A nanobody against Mesomycoplasma NusB

The target is NusB, a bacterial transcription antitermination factor, from Mesomycoplasma; the sequence used here may be a single domain of the protein. The site is a mostly helical surface, rich in aromatic side chains, that extends into a loop near the C-terminus.

Target sequence: MEQKVKNHKTRRVYREEIISVIYPFELQDIKLDSNKIFDDFDLDNQQIKTIEFIEKHYDFFKNIIIPFLSENSNWNKIKPLIRSILLLGVFELNYLDKKIVINEFVEITKDFTLKGDKDFKLVNAILDKVSKYYEENLTNSKN

Starting nanobody (VHH): EVQLVESGGGLVQAGGSLRLSCVASGIIIGKHFMAWYRQPPGNERDWVATIFVDRTDYADSVKGRFTVSRDNAKNTLYLQMNSLEPEDTATYYCWDLKHQIWGQGTLVTVSS

Predicted starting complex, target first:
């Protein structure tokens, strides 16, 4: 049961705003600081709580993503924008259906990247692998 | 229907120990992200500890004194609190990311 987004804010815009908040920190290689968010954006409480959770658990999300990068890549070689997209996508995979998350984040990647960029393929591949990792490793018990 | 219920709080003298439990019902907690937070009187809720699969991390203020663990057979998350200080006085909350739920909290009071 997901929290309803504001009456006039789509779920796409909801996500894009969060990514836009994270991006400057990734671009500058500084630690995400949720205390600065209130002053910079008109975010709702759920968006703020999401950013706070990603801030506190950044290394956990990063370490979930790293094993699925190509052998000649590392976290610092991923574009700052793509890192920001992946952090939120990997967070949402914990509680949303993978088809919903992957479709949304592929479209968000296309919205944020240049015509001709293939970044959405990387996002798709990584989120798919993370979702399979979650399905295979996080629920040990039968329902 | 789905809920987290914390217990084990109480009054303890400085230097003492408490073990908090967070029992989940209506769900299986598995190895998903779960965390402990605390809210000191008159303050905002602060992160204390997180467990994900077999990895744990702690706020600097509790590192070395607190240990988070879980027992999947009992569907329970634990927080072992040692060498308690008056600054640890707070209501302690359990959080489950997958189900996006908080427990009701259990009060810990550490007297000097």
């Amino acid at each position: 049961m997901e929290q309803k987004v504001k009456n006039h804010k789509t779920r796409r815009v909801y996500r894009e705003e969060i990514i836009s908040v994270i991006y400057p920190f990734e671009l500058q290689d500084i630690k995400l600081d949720s205390n600065k968010i209130f002053d910079d954006f008109d975010l709702d409480n759920q968006q703020i709580k999401t950013i706070e959770f990603i801030e506190k658990h950044y290394d956990f999300f990063k370490n979930i993503i790293i094993p699925f990068l190509s052998e000649n890549s590392n976290w610092n070689k991923i574009k700052p924008l793509i890192r920001s997209i992946l952090l939120l996508g990997v967070f949402e995979l914990n509680y949303l259906d993978k088809k919903i998350v992957i479709n949304e984040f592929v479209e968000i990647t296309k919205d944020f990247t240049l015509k001709g960029d293939k970044d959405f393929k990387l996002v798709n591949a990584i989120l798919d692998k993370v979702s399979k990792y979650y399905e295979e490793n996080l629920t040990n018990s039968k329902n | 229907e789905v809920q987290l219920v914390e217990s084990g709080g109480g009054l303890v003298q400085a230097g003492g120990s408490l073990r908090l439990s967070c029992v989940a019902s209506g769900i299986i907690i598995g190895k998903h992200f779960m965390a402990w937070y605390r809210q000191p009187p008159g303050n905002e809720r602060d992160w204390v500890a997180t467990i994900f699969v077999d990895r744990t991390d702690y706020a600097d203020s509790v590192k070395g004194r607190f240990t988070v663990s879980r027992d999947n057979a009992k569907n329970t998350l634990y927080l072992q609190m040692n060498s308690l200080e008056p600054e640890d006085t707070a209501t302690y909350y359990c959080w489950d990311l997958k189900h996006q739920i908080w427990g009701q909290g259990t009060l810990v009071t550490v007297s000097s």

Residues are numbered sequentially along each chain, with no antibody numbering scheme. On the target, the helices contribute F53, K56, H57, F60, F61, I64, F91, N94, Y95, Y133, Y134 and N137 to the site, and the loop adds L138, T139 and N143. All structures and outcomes here are computed, so every statement about binding is a prediction and not a measurement. Each design makes one change to the nanobody and is compared with the best so far, called the working design, which at first is the starting sequence.

The first design is L97M, in CDR3. The binder's L97 rests against target F53, F91, N94 and Y95, a largely aromatic patch. The change comes out ahead in the prediction. M97 touches the same residues, so the gain does not come from a new partner. Methionine is unbranched and more flexible than leucine, and its sulfur sits well against aromatic rings, so it may simply fit the patch more closely. L97M is carried into the working design.

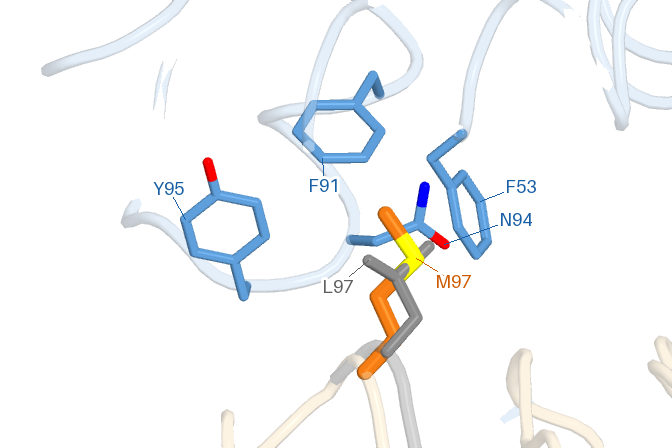
L97M is shown with the old side chain in gray, the new one in orange, and target residues F53, F91, N94 and Y95 in blue. Only one of the repeated predictions is pictured each time, with dashes for its possible hydrogen bonds; the discussion ignores those that don't recur across predictions.

Next is F52L, in CDR2, where the binder's phenylalanine lies against target F60, I64 and L138. This design ranks far worse. The model finds no reliable placement for the nanobody, so there are no new contacts to read. Leucine is still hydrophobic, but it is shorter and lacks the flat ring, which is probably needed to span the gap between the helix and L138.

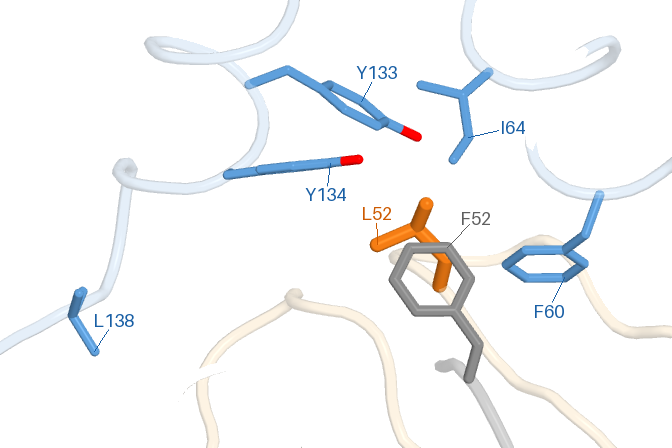
F52L is shown with target F60, I64, Y133, Y134 and L138.

T50S removes a methyl group from a CDR2 residue that both hydrogen-bonds to target H57 and sits against it. The predicted effect is strongly negative, and the complex no longer has a well-defined arrangement. Serine keeps a hydroxyl, so the ability to make a hydrogen bond is evidently not enough. The threonine methyl may fill space beside the histidine and help hold the hydroxyl in the right direction.

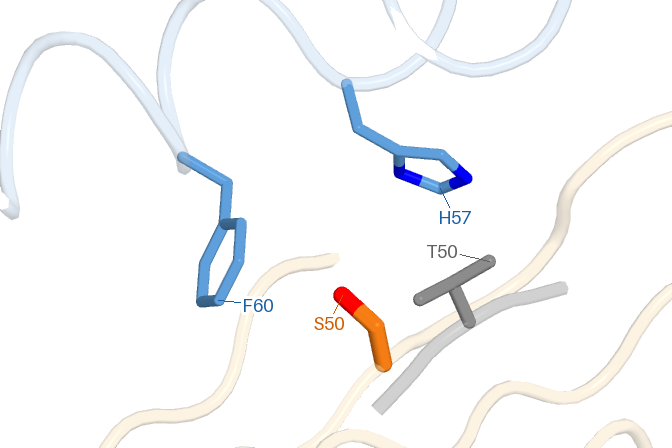
T50S is shown with target H57 and F60.

R55V replaces a long, positively charged CDR2 side chain with a short, branched, nonpolar one. In the working design, R55 leans on target F60. The variant is a much poorer predicted binder, and its position on the target is uncertain. Valine gives up both reach and charge, and this design alone cannot say which matters more.

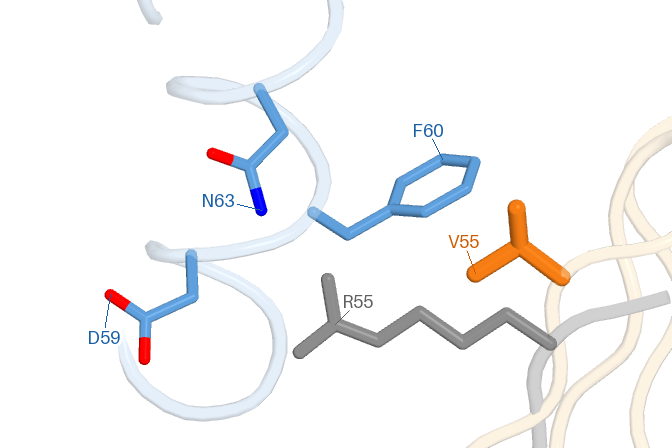
R55V is shown with target D59, F60 and N63.

G30Y puts an aromatic ring into CDR1, at a glycine that only grazes L138 and N140 in the target's loop. It falls far behind in the prediction, with no dependable model of the complex. There may be too little room for tyrosine so close to the loop, or CDR1 may need a backbone shape that glycine adopts more easily. Either way, a lightly contacting position is not necessarily spare space.

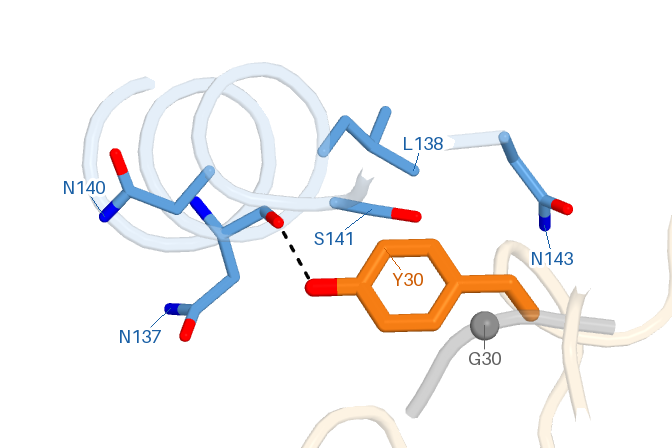
G30Y is shown with target N137, L138, N140, S141 and N143.

R55G returns to the binder arginine that lies on target F60 and removes its side chain altogether. Predicted affinity is much lower, and again the nanobody has no clear placement. Glycine takes away any bulk that could have clashed, so crowding is an unlikely common explanation for this result and that of R55V. Both more plausibly lack something the long, charged side chain supplies.

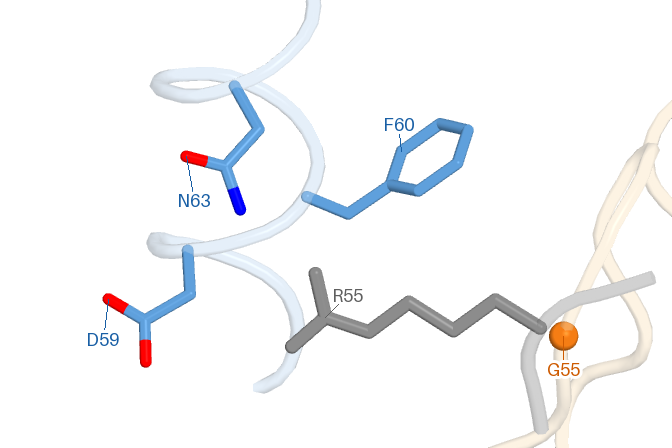
R55G is shown with target D59, F60 and N63.

H32R changes a CDR1 histidine that, in the working design, touches target L138 and hydrogen-bonds to its backbone. The design ranks far worse and yields no trustworthy bound structure. Arginine can donate hydrogen bonds, but its donors sit at the end of a much longer chain. A backbone partner has little freedom to adjust, so the extra length may put them out of register.

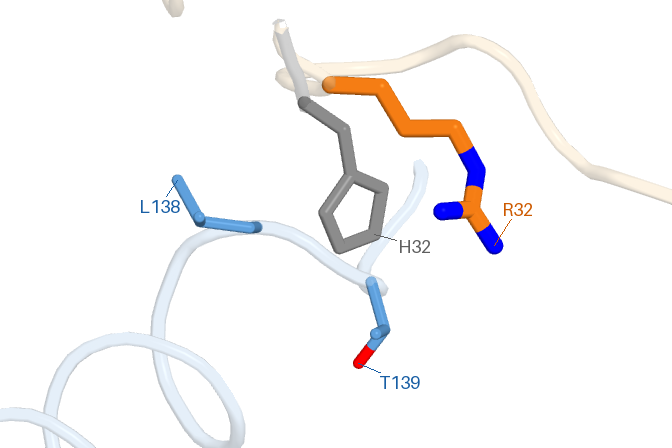
H32R, laid onto the earlier design's pose, is shown with target L138 and T139.

H32N tries a small, neutral amide in place of the same histidine, with its contact and backbone hydrogen bond to target L138. The predicted effect is sharply negative, and the binding geometry is left unresolved. Asparagine can mimic part of histidine's hydrogen bonding but offers less surface to the leucine. Taken with H32R, this suggests that the position depends on a compact ring that provides packing and a well-placed polar atom together.

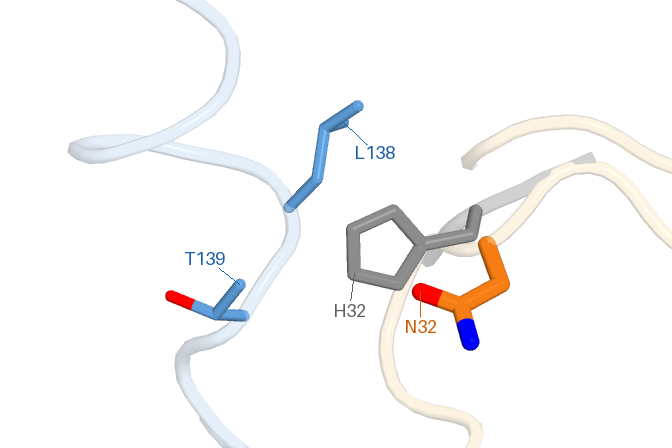
H32N, laid onto the earlier design's pose, is shown with target L138 and T139.

R55K exchanges the binder arginine resting on target F60 for lysine. This design is a better predicted binder than the working design. K55 makes only glancing contact with F60, so the contacts do not explain the gain, and close packing on that ring seems dispensable here. What lysine and arginine share, and valine and glycine lack, is a long chain with a positive tip. The nearby target D59 could favor that charge, although no direct interaction with it is established. R55K joins L97M in the working design.

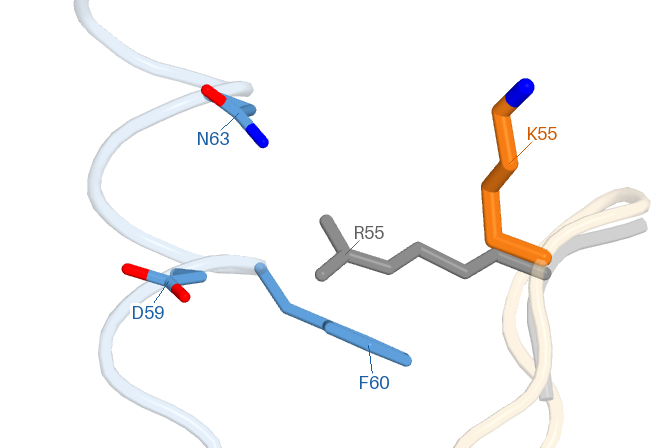
R55K is shown with target D59, F60 and N63.

W95F shrinks the aromatic side chain at the base of CDR3, where the binder's tryptophan sits against target F53. The design comes out far behind in the prediction. F95 still touches F53, but the binder's F33 loses its contacts with target F61, I64 and N94 and picks up H57. The larger tryptophan ring therefore seems to support the arrangement that seats F33 in its hydrophobic patch. A change can keep its own contact and still disturb the interface elsewhere.

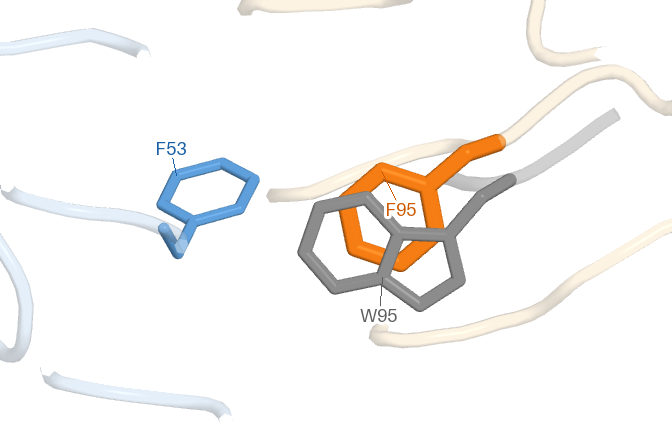
W95F is shown with target F53.

Q100E swaps an amide for a carboxylate in CDR3, at a glutamine that lies against target Y95. Predicted affinity drops steeply, and the model cannot place the nanobody with confidence. The two side chains are nearly the same shape, which points to chemistry as the cause. A negative charge may be costly to shield from water beside the tyrosine ring, and glutamate also lacks the amide's hydrogen-bond donor.

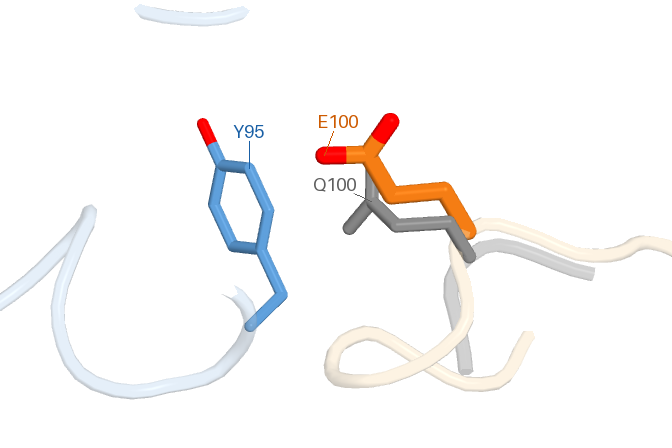
Q100E, laid onto the earlier design's pose, is shown with target Y95.

F33L alters the CDR1 phenylalanine that nestles among target F60, F61, I64 and N94. The variant ranks far worse, with no reliable complex to inspect. As at binder position 52, a smaller aliphatic group does not stand in for the ring. Leucine probably leaves part of the patch unfilled and gives up ring-to-ring contact with the target's phenylalanines.

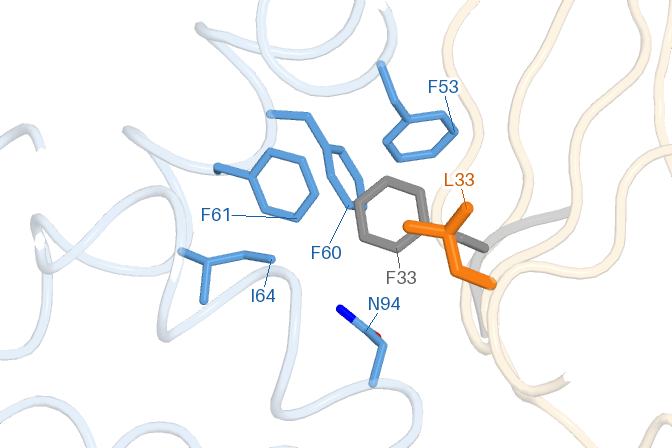
F33L is shown with target F53, F60, F61, I64 and N94.

K98D reverses the charge of a CDR3 residue that just brushes target N94, Y95 and T139. The result is a much poorer predicted binder whose orientation on the target is undetermined. Such light contacts do not account for so large a loss. Aspartate may disturb the shape of CDR3, or, as Q100E also suggests, negative charge may be unwelcome near target Y95.

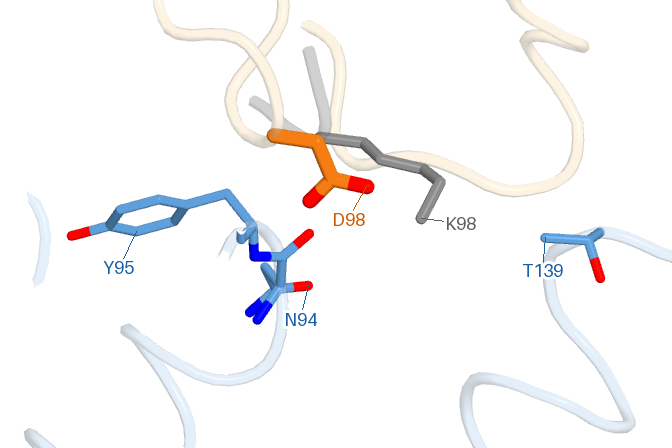
K98D, laid onto the earlier design's pose, is shown with target N94, Y95 and T139.

F33E places an acidic side chain where the binder's phenylalanine meets target F60, F61, I64 and N94. It lands far behind the working design in the prediction, and no convincing bound arrangement emerges. Burying a carboxylate in a mostly nonpolar patch is generally expensive. Since the uncharged F33L also fares badly, though, loss of the ring may be reason enough.

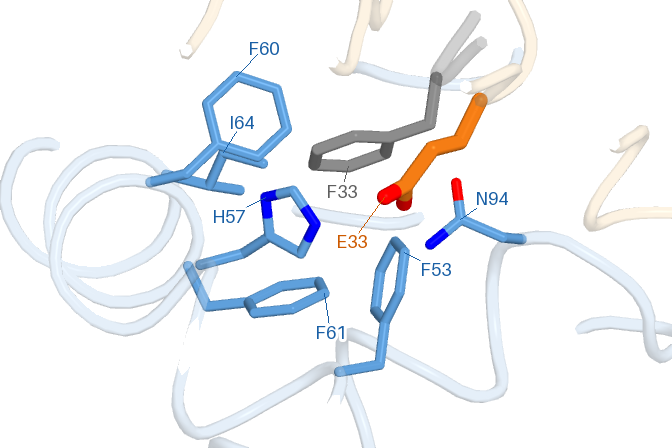
F33E is shown with target F53, H57, F60, F61, I64 and N94.

F33T puts a short, branched residue with a hydroxyl in place of the same ring, the one contacting target F60, F61, I64 and N94. The predicted effect is heavily negative, and the placement is again unreliable. Nonpolar, charged and small polar replacements all lose ground at this position, so the simplest inference is that it needs the size and flat shape of an aromatic side chain.

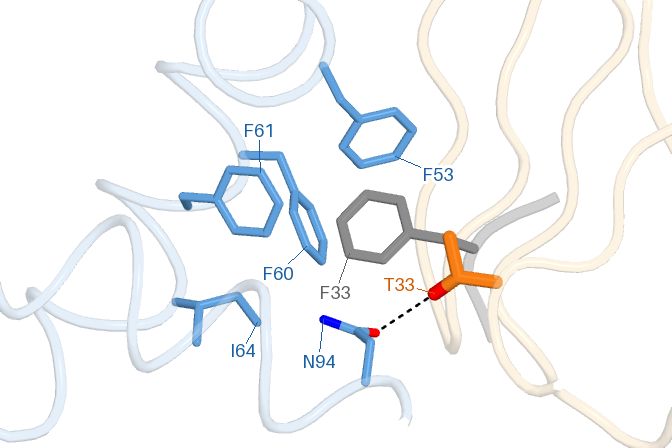
F33T is shown with target F53, F60, F61, I64 and N94.

The best design overall is L97M/R55K. It ranks better than the starting nanobody, and its interface is predicted with confidence.

Final sequence: EVQLVESGGGLVQAGGSLRLSCVASGIIIGKHFMAWYRQPPGNERDWVATIFVDKTDYADSVKGRFTVSRDNAKNTLYLQMNSLEPEDTATYYCWDMKHQIWGQGTLVTVSS

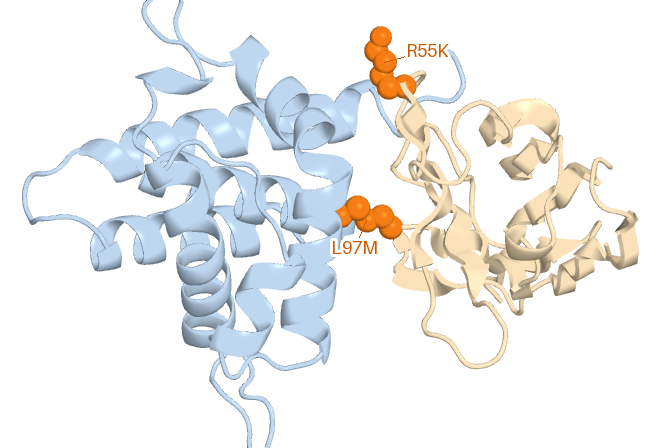
The whole final complex is shown with the target in pale blue, the binder in pale orange, and the side chains changed by L97M/R55K as orange spheres.

For this target, the predictions favor an aromatic core in the binder: F33 against target F60, F61, I64 and N94, F52 bridging F60 and I64 to Y134 and L138, and W95 on F53. Next to it, a flexible hydrophobic side chain at binder position 97 suits the patch of F53, F91, N94 and Y95, with methionine preferred to leucine. Polar contacts flank this core. Binder T50 and the framework residue W47 hydrogen-bond to target H57, while binder H32 and the backbone of K31 hydrogen-bond to the backbone of target L138. Binder W47, K31 and D57, the last of which lies on target F60, were never changed, so their importance is untested.

At the edges, the predictions favor a long, positive side chain at binder position 55, lysine over arginine, along with keeping G30, K98 and the neutral Q100. They argue against shrinking the aromatic residues, trimming T50 to serine, replacing the H32 ring with a longer or smaller polar group, adding bulk at position 30, and bringing acidic side chains into the core or close to target Y95.